# Nanobody variants against a Glycomyces PemK/MazF toxin

The target was a type II toxin-antitoxin system PemK/MazF family toxin from Glycomyces.

Target sequence: MTPTRGDIVRRGDTGGYGIVVTNDMLHQVSEVVILCTVVRSTSMADSFPHAIEIAAADQNLYAIPVSVHTAPASAITEIIGQAEEHQLRDIVRMLHAATSP

Starting nanobody, numbered sequentially: EVQLVESGGGLVQPGGSLRLSCAASGSISDFIFQAWYRQAPGKGRELVAGINDDGGTYYADSVKGRFTISRDNAKNTLYLQMNSLRPEDTAVYYCAFPVEGFGPGLLSYYWGQGTLVTVSS

The two are predicted to dock like this:
Amino acid sequence: MTPTRGDIVRRGDTGGYGIVVTNDMLHQVSEVVILCTVVRSTSMADSFPHAIEIAAADQNLYAIPVSVHTAPASAITEIIGQAEEHQLRDIVRMLHAATSP
Amino acid sequence: EVQLVESGGGLVQPGGSLRLSCAASGSISDFIFQAWYRQAPGKGRELVAGINDDGGTYYADSVKGRFTISRDNAKNTLYLQMNSLRPEDTAVYYCAFPVEGFGPGLLSYYWGQGTLVTVSS
Repeated sequence: MTPTRGDIVRRGDTGGYGIVVTNDMLHQVSEVVILCTVVRSTSMADSFPHAIEIAAADQNLYAIPVSVHTAPASAITEIIGQAEEHQLRDIVRMLHAATSP
Repeated sequence: EVQLVESGGGLVQPGGSLRLSCAASGSISDFIFQAWYRQAPGKGRELVAGINDDGGTYYADSVKGRFTISRDNAKNTLYLQMNSLRPEDTAVYYCAFPVEGFGPGLLSYYWGQGTLVTVSS
């Protein structure tokens, strides 16, 4: 399957959740995506600043903007929803704030 | 804390079959994913098969069509049915259960001790 920015996904190789934050132009020229980590537990979400609550596949999940990682695009085996544009902006805004001098 | 114990490894001829078991000391239904990894001598550890809490499965290309992952939540046991075994399947097989934690991708892993599978004439 071809991932798209904003897709809420599961990795088949870890079972973990994520949100695709890289754009489709990057996906056309590379075999990787960057994922914002998504967690299920509120205690894990509470360990990080500015966790963003999301809903997908009848679950309440939490995006963790300060936790981003590269994954092979082939590791994405399931799309369970789509983040709203304001949620994507909040993720990028928080990561920018956390990495600014 | 969860302990994982693999069993079912052994010596088998090419084309043979083995069934691996991974017994967990706690409920496996609490985990989002259960997986089998293997490590051949002098090689890195590689994912072989995984199953997530909604029943979705993942297989490495090298084992698709030959291996089947399954679980029995009532017995807290993960299985790997290995058919049509080849010499390149020779490895120590480990079960692994990721949990949310402070590792990469906010995952940490419980690992078993491993069970040796040798495929040789």

All structures and outcomes reflect computed predictions rather than laboratory measurements.

Variant 1. Carrying F to M at position 33, the binder was predicted to fall far below the starting design, the initial reference. In CDR1, the phenylalanine ring had rested against target G12, D13, T14 and G15. The methionine variant could not be placed reliably, suggesting that this glycine-rich stretch favored a flat, rigid partner.

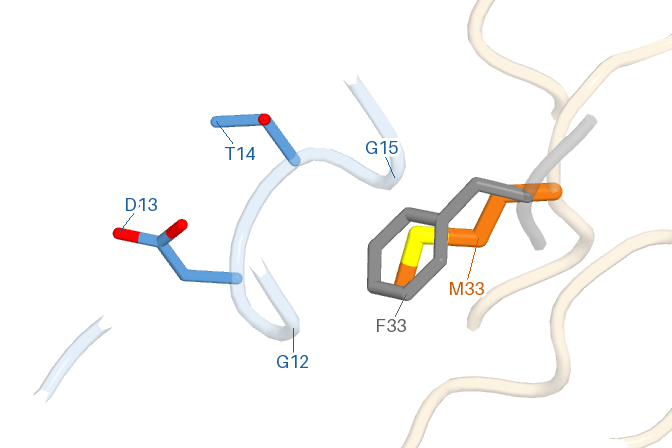
F to M at position 33 near target G12 to G15, with the old side chain gray, the new one orange and target residues blue. Only one of the repeated predictions is pictured each time, with dashes for its possible hydrogen bonds; a bond that most other predictions lack is treated as absent in the text.

Variant 2. Once Y to F at position 58 and P to K at position 98 were made, the predicted interaction strengthened, and this became the reference. In CDR2, F58 kept tyrosine's contact with target G12 but lost D13. In CDR3, K98 grazed target D13 and T14, where proline had grazed only T14. Binder N52 gained a hydrogen bond to target E78, and binder L106 reached target M44. Neither replacement could be credited alone.

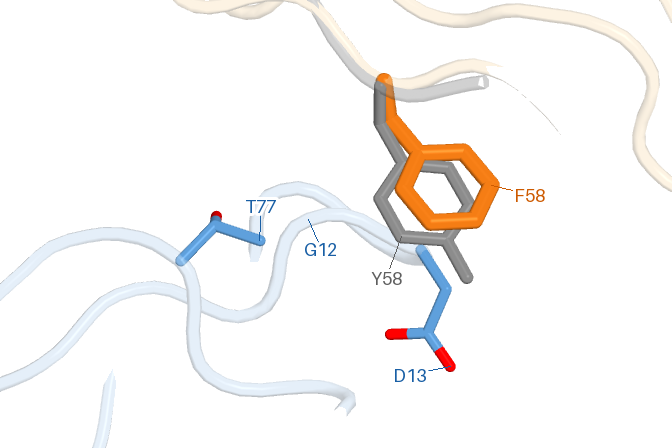
Y to F at position 58 near target G12, D13 and T77.

Variant 3. The sequence containing E to D at position 100 was predicted to bind far more loosely. This CDR3 residue still contacted target V39 and R40 and hydrogen-bonded to the R40 and S41 backbone, but lost its other hydrogen bond to S41. Binder F102 shifted from target S47 toward S67, and binder L106 lost target T37 and V39. The shorter side chain may have pulled the loop out of position.

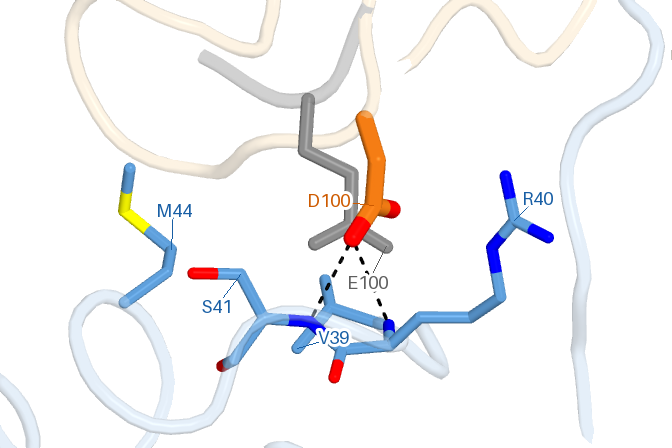
E to D at position 100 near target V39, R40 and S41.

Variant 4. With I to W at position 32 and F to Q at position 33, the binder was expected to bind much worse. In CDR1, I32 had contacted target G15 and R40 and made a backbone hydrogen bond with R10. No dependable arrangement emerged. Tryptophan's bulk, the loss of the F33 ring, or both could have been responsible.

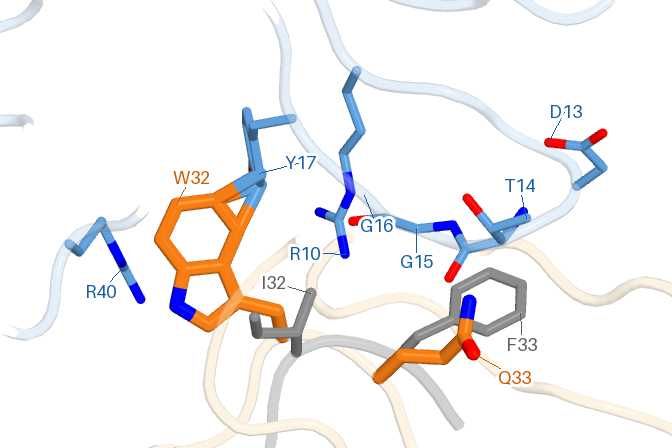
I to W at position 32 and F to Q at position 33 near target R10, D13, T14 and R40.

Variant 5. For N to D at position 52 with F to H at position 58, predicted affinity dropped sharply. In CDR2, N52 had lain against target R10 and hydrogen-bonded to E78, while F58 covered target G12. The new complex was uncertain. Aspartate might have repelled E78, and histidine offered a more polar ring, but their effects were not separated.

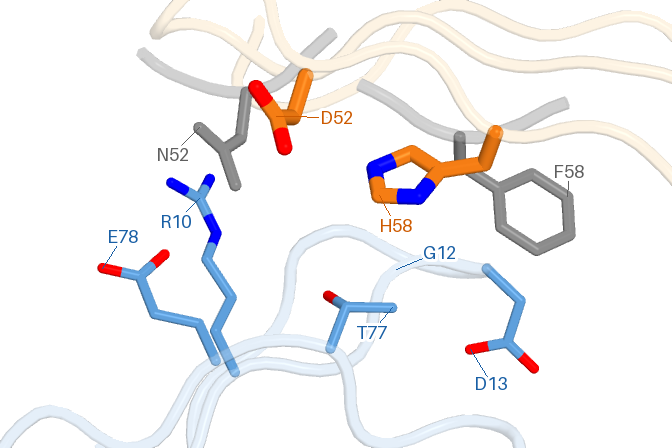
N to D at position 52 and F to H at position 58 near target R10, G12 and E78.

Variant 6. Predicted binding of the variant with F to G at position 58 was severely impaired. Glycine removed the ring that had covered target G12, and the binder had no convincing placement. Lost packing, perhaps with added backbone flexibility, was the likely cause.

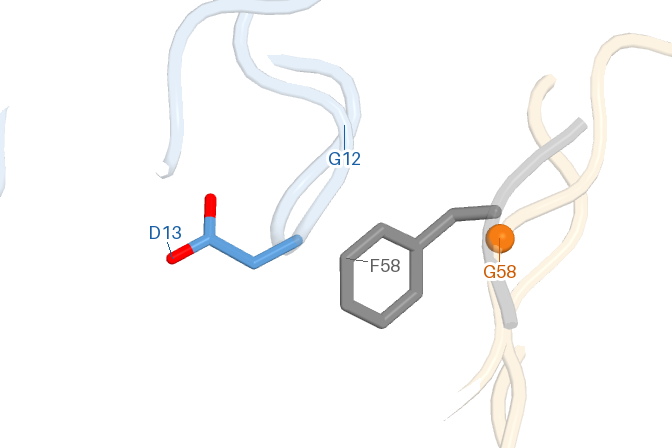
F to G at position 58 near target G12 and D13.

Variant 7. Carrying F to L at position 33, the binder greatly underperformed the reference in predicted binding. Its orientation was unresolved. Leucine, like methionine, was hydrophobic, so the target's G12 to G15 stretch apparently needed the ring's shape as well.

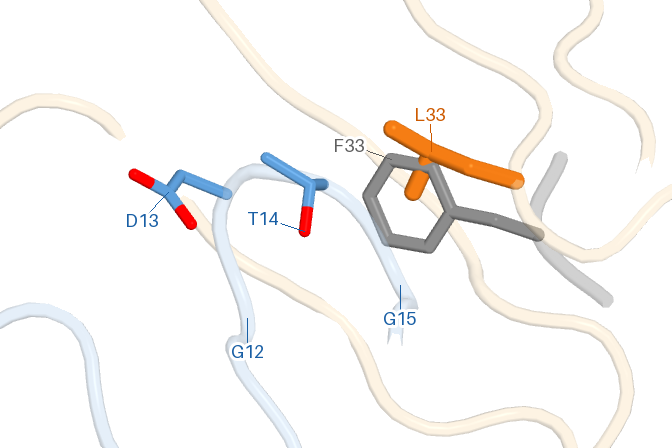
F to L at position 33 near target G12 to G15.

Variant 8. Once N to I at position 52 was made, the modelled interaction weakened. Isoleucine kept the contact with target R10 and added G15, but could not hydrogen-bond to E78. Binder E100 also lost a hydrogen bond to target S41. A small polar amide seemed better suited to these charged surroundings.

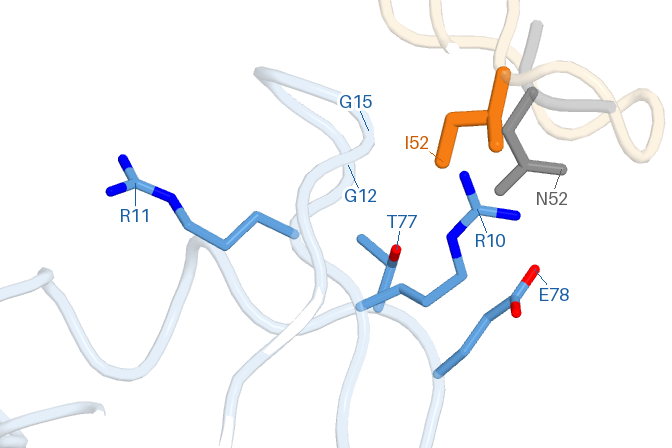
N to I at position 52 near target R10, G15 and E78.

Variant 9. The sequence containing F to L at position 58 and G to A at position 105 was computed to bind much more loosely. F58 had covered target G12, and G105 in CDR3 had brushed target T37. No reliable complex was obtained. Losing the ring or crowding the loop with a methyl group could each explain this.

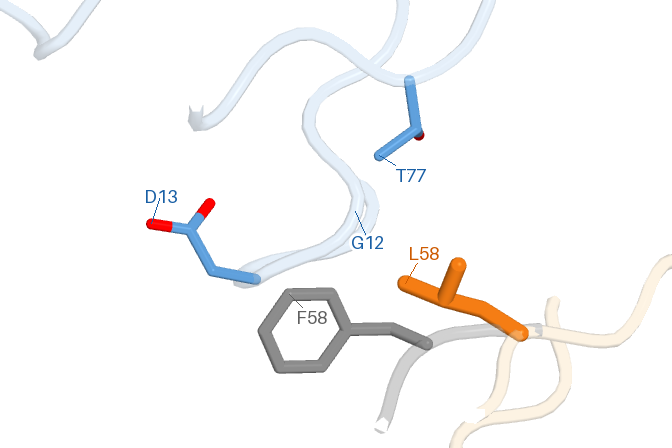
F to L at position 58 near target G12, D13 and T77.

Variant 10. With D to W at position 53 and G to V at position 101, the binder was predicted to bind far worse. D53 in CDR2 had formed salt bridges with target R10 and R40, while G101 in CDR3 had skimmed target M44. The variant's placement was doubtful. Tryptophan could not supply those salt bridges, although valine may also have strained CDR3.

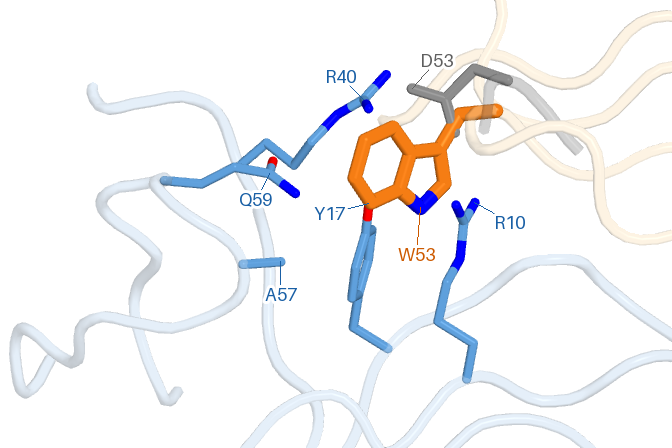
D to W at position 53, overlaid on the earlier design's pose, near target R10, Y17 and R40.

Variant 11. For D to E at position 54 with G to N at position 101, predicted affinity was roughly retained, and the reference stayed. In CDR2, D54 had formed a salt bridge with target R10 while sitting near the like-charged E78, whereas E54 only grazed R10. N101 skimmed target M44 as glycine had, and binder E100 traded a hydrogen bond to target S41 for simple contact. Reduced repulsion may have offset the lost salt bridge.

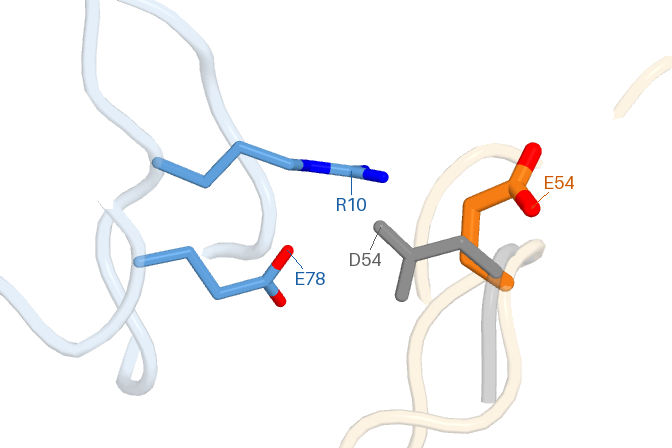
D to E at position 54 near target R10 and E78.

Variant 12. Predicted binding of the variant with F to R at position 33 was heavily impaired. Arginine hydrogen-bonded to the backbone of target G12, but gave up the ring's packing and brought positive charge near target R10. Binder D53 gained contacts with target Y17 and R40, while binder N52 lost its hydrogen bond to E78, D54 its salt bridge, and framework L47 its contact with target D13. Repulsion probably compounded the ring's absence.

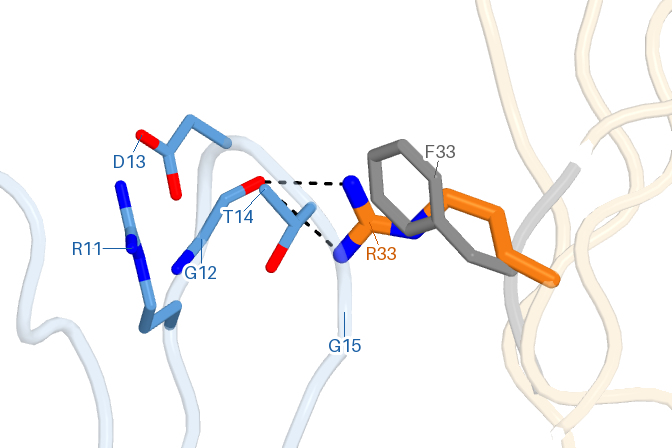
F to R at position 33 near target G12 to G15.

Variant 13. Carrying L to I at position 106, the binder underperformed the reference in predicted binding. Both CDR3 side chains sat against target T37, V39, M44, F48, I64 and S67, although binder E100 lost a hydrogen bond to target S41. The contacts explained little, but isoleucine's branching near the backbone may have fitted this largely hydrophobic patch less well.

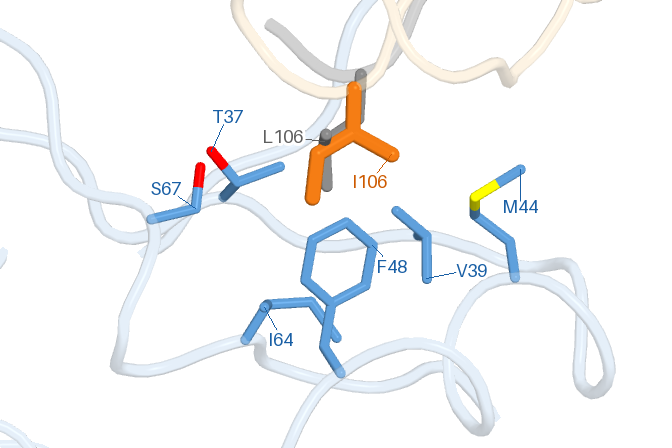
L to I at position 106 near target V39, M44, F48 and I64.

Variant 14. Once F to E at position 33 was made, the predicted interaction was badly undermined. No trustworthy complex replaced the ring's fit against target G12 to G15. Glutamate might have repelled target D13, but losing the ring was the feature common to every replacement here.

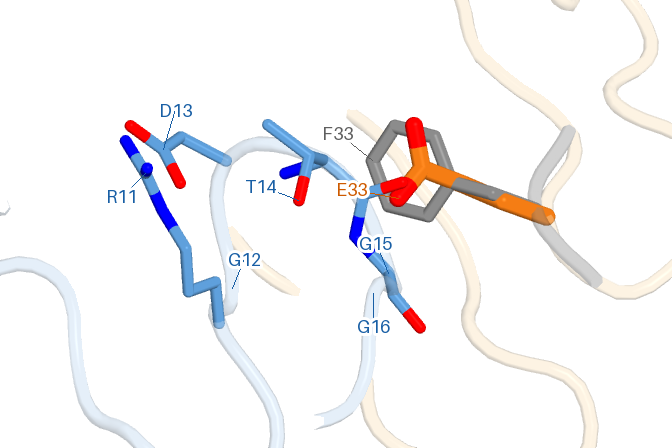
F to E at position 33, overlaid on the earlier design's pose, near target G12 to G15.

Variant 15. The sequence containing K to I at position 98 was predicted to bind more tightly and became the reference. Lysine had grazed target D13 and T14, and isoleucine grazed only T14. The contacts did not explain the gain, though isoleucine may have supported CDR3's shape. Binder E100 again lost a hydrogen bond to target S41, suggesting that this bond was dispensable.

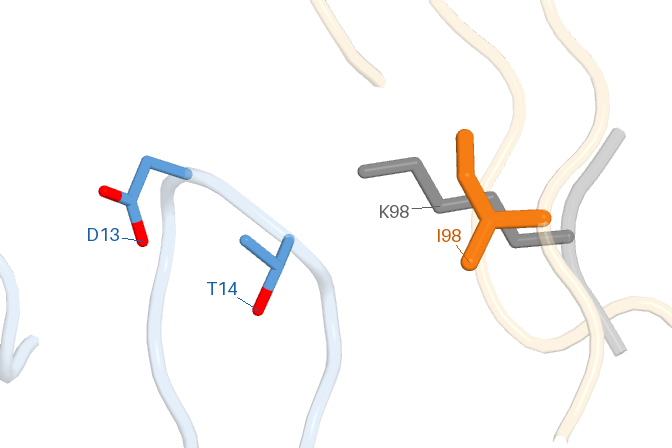
K to I at position 98 near target D13 and T14.

Variant 16. With I to L at position 32 and G to R at position 56, the binder was expected to bind better, and both replacements were carried forward. L32 kept the backbone hydrogen bond with target R10 and the contacts with G15 and R40, and added Y17. In CDR2, glycine had made no consistent contact, whereas R56 lay against target E78 and formed a salt bridge with it. Binder E100 regained its hydrogen bond to target S41. Added packing, charge pairing or both may have helped.

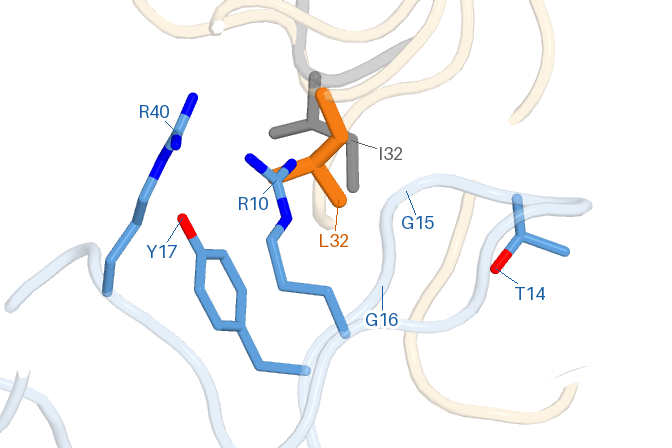
I to L at position 32 near target R10, G15, Y17 and R40.

Variant 17. For L to G at position 32, predicted affinity fell steeply, and the binder's position became uncertain. Glycine could in principle keep the backbone hydrogen bond with target R10, so the loss probably came from leaving G15, Y17 and R40 uncovered or from loosening CDR1.

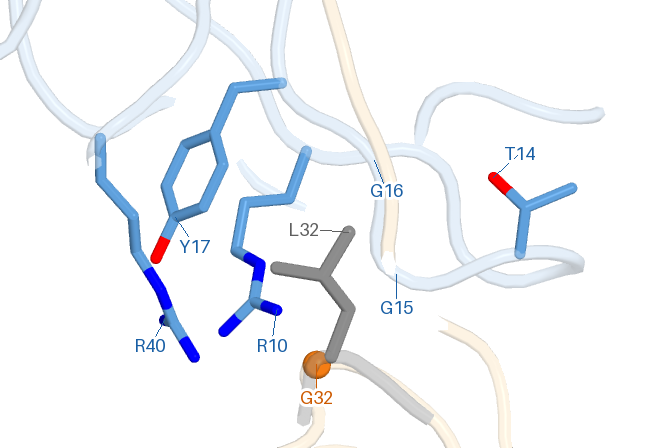
L to G at position 32, overlaid on the earlier design's pose, near target R10, G15, Y17 and R40.

Variant 18. Predicted binding of the variant with N to V at position 52 and D to Y at position 53 was greatly impaired. N52 had contacted target R10, and D53 had paired with target R10 and R40. No credible arrangement was found. Losing the negative charge was a plausible cause, but valine could have contributed, since isoleucine at 52 had also lowered predicted binding.

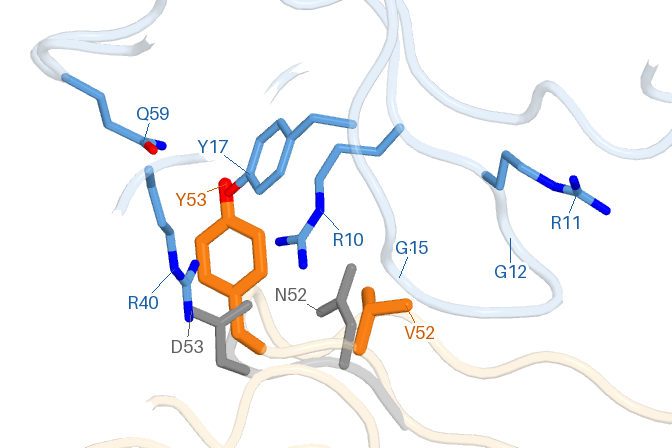
N to V at position 52 and D to Y at position 53 near target R10, G12 and R40.

The best design was variant 16, which differed from the start by L32, R56, F58 and I98. It had a confidently modelled interface and far better predicted binding than the starting nanobody.

Final sequence: EVQLVESGGGLVQPGGSLRLSCAASGSISDFLFQAWYRQAPGKGRELVAGINDDGRTFYADSVKGRFTISRDNAKNTLYLQMNSLRPEDTAVYYCAFIVEGFGPGLLSYYWGQGTLVTVSS

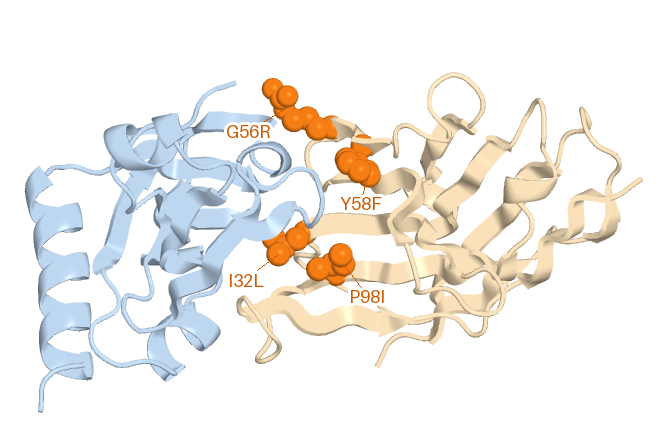
The final complex, with the target pale blue, the binder pale orange and side chains differing from the start as orange spheres.

Overall, the predictions favored aromatic rings at binder positions 33 and 58 against the target's G12 loop, with phenylalanine preferred over every alternative tried at 33. They favored a medium-sized aliphatic residue at 32 and asparagine at 52. Around target R10 and R40, the best design carried the acidic D30, D53 and D54, and its R56 paired with target E78, though none of these was tested alone. In CDR3, the predictions favored isoleucine over lysine at 98, glutamate's full reach at 100, and leucine at 106, which joined the untested F102 against target M44 and F48.

The changes to avoid, according to the predictions, were removing either ring, introducing glycine at 32, shortening E100, and switching to isoleucine at 52 or 106. Aromatic replacements for D53 also looked unfavorable, although they were tried only alongside other changes.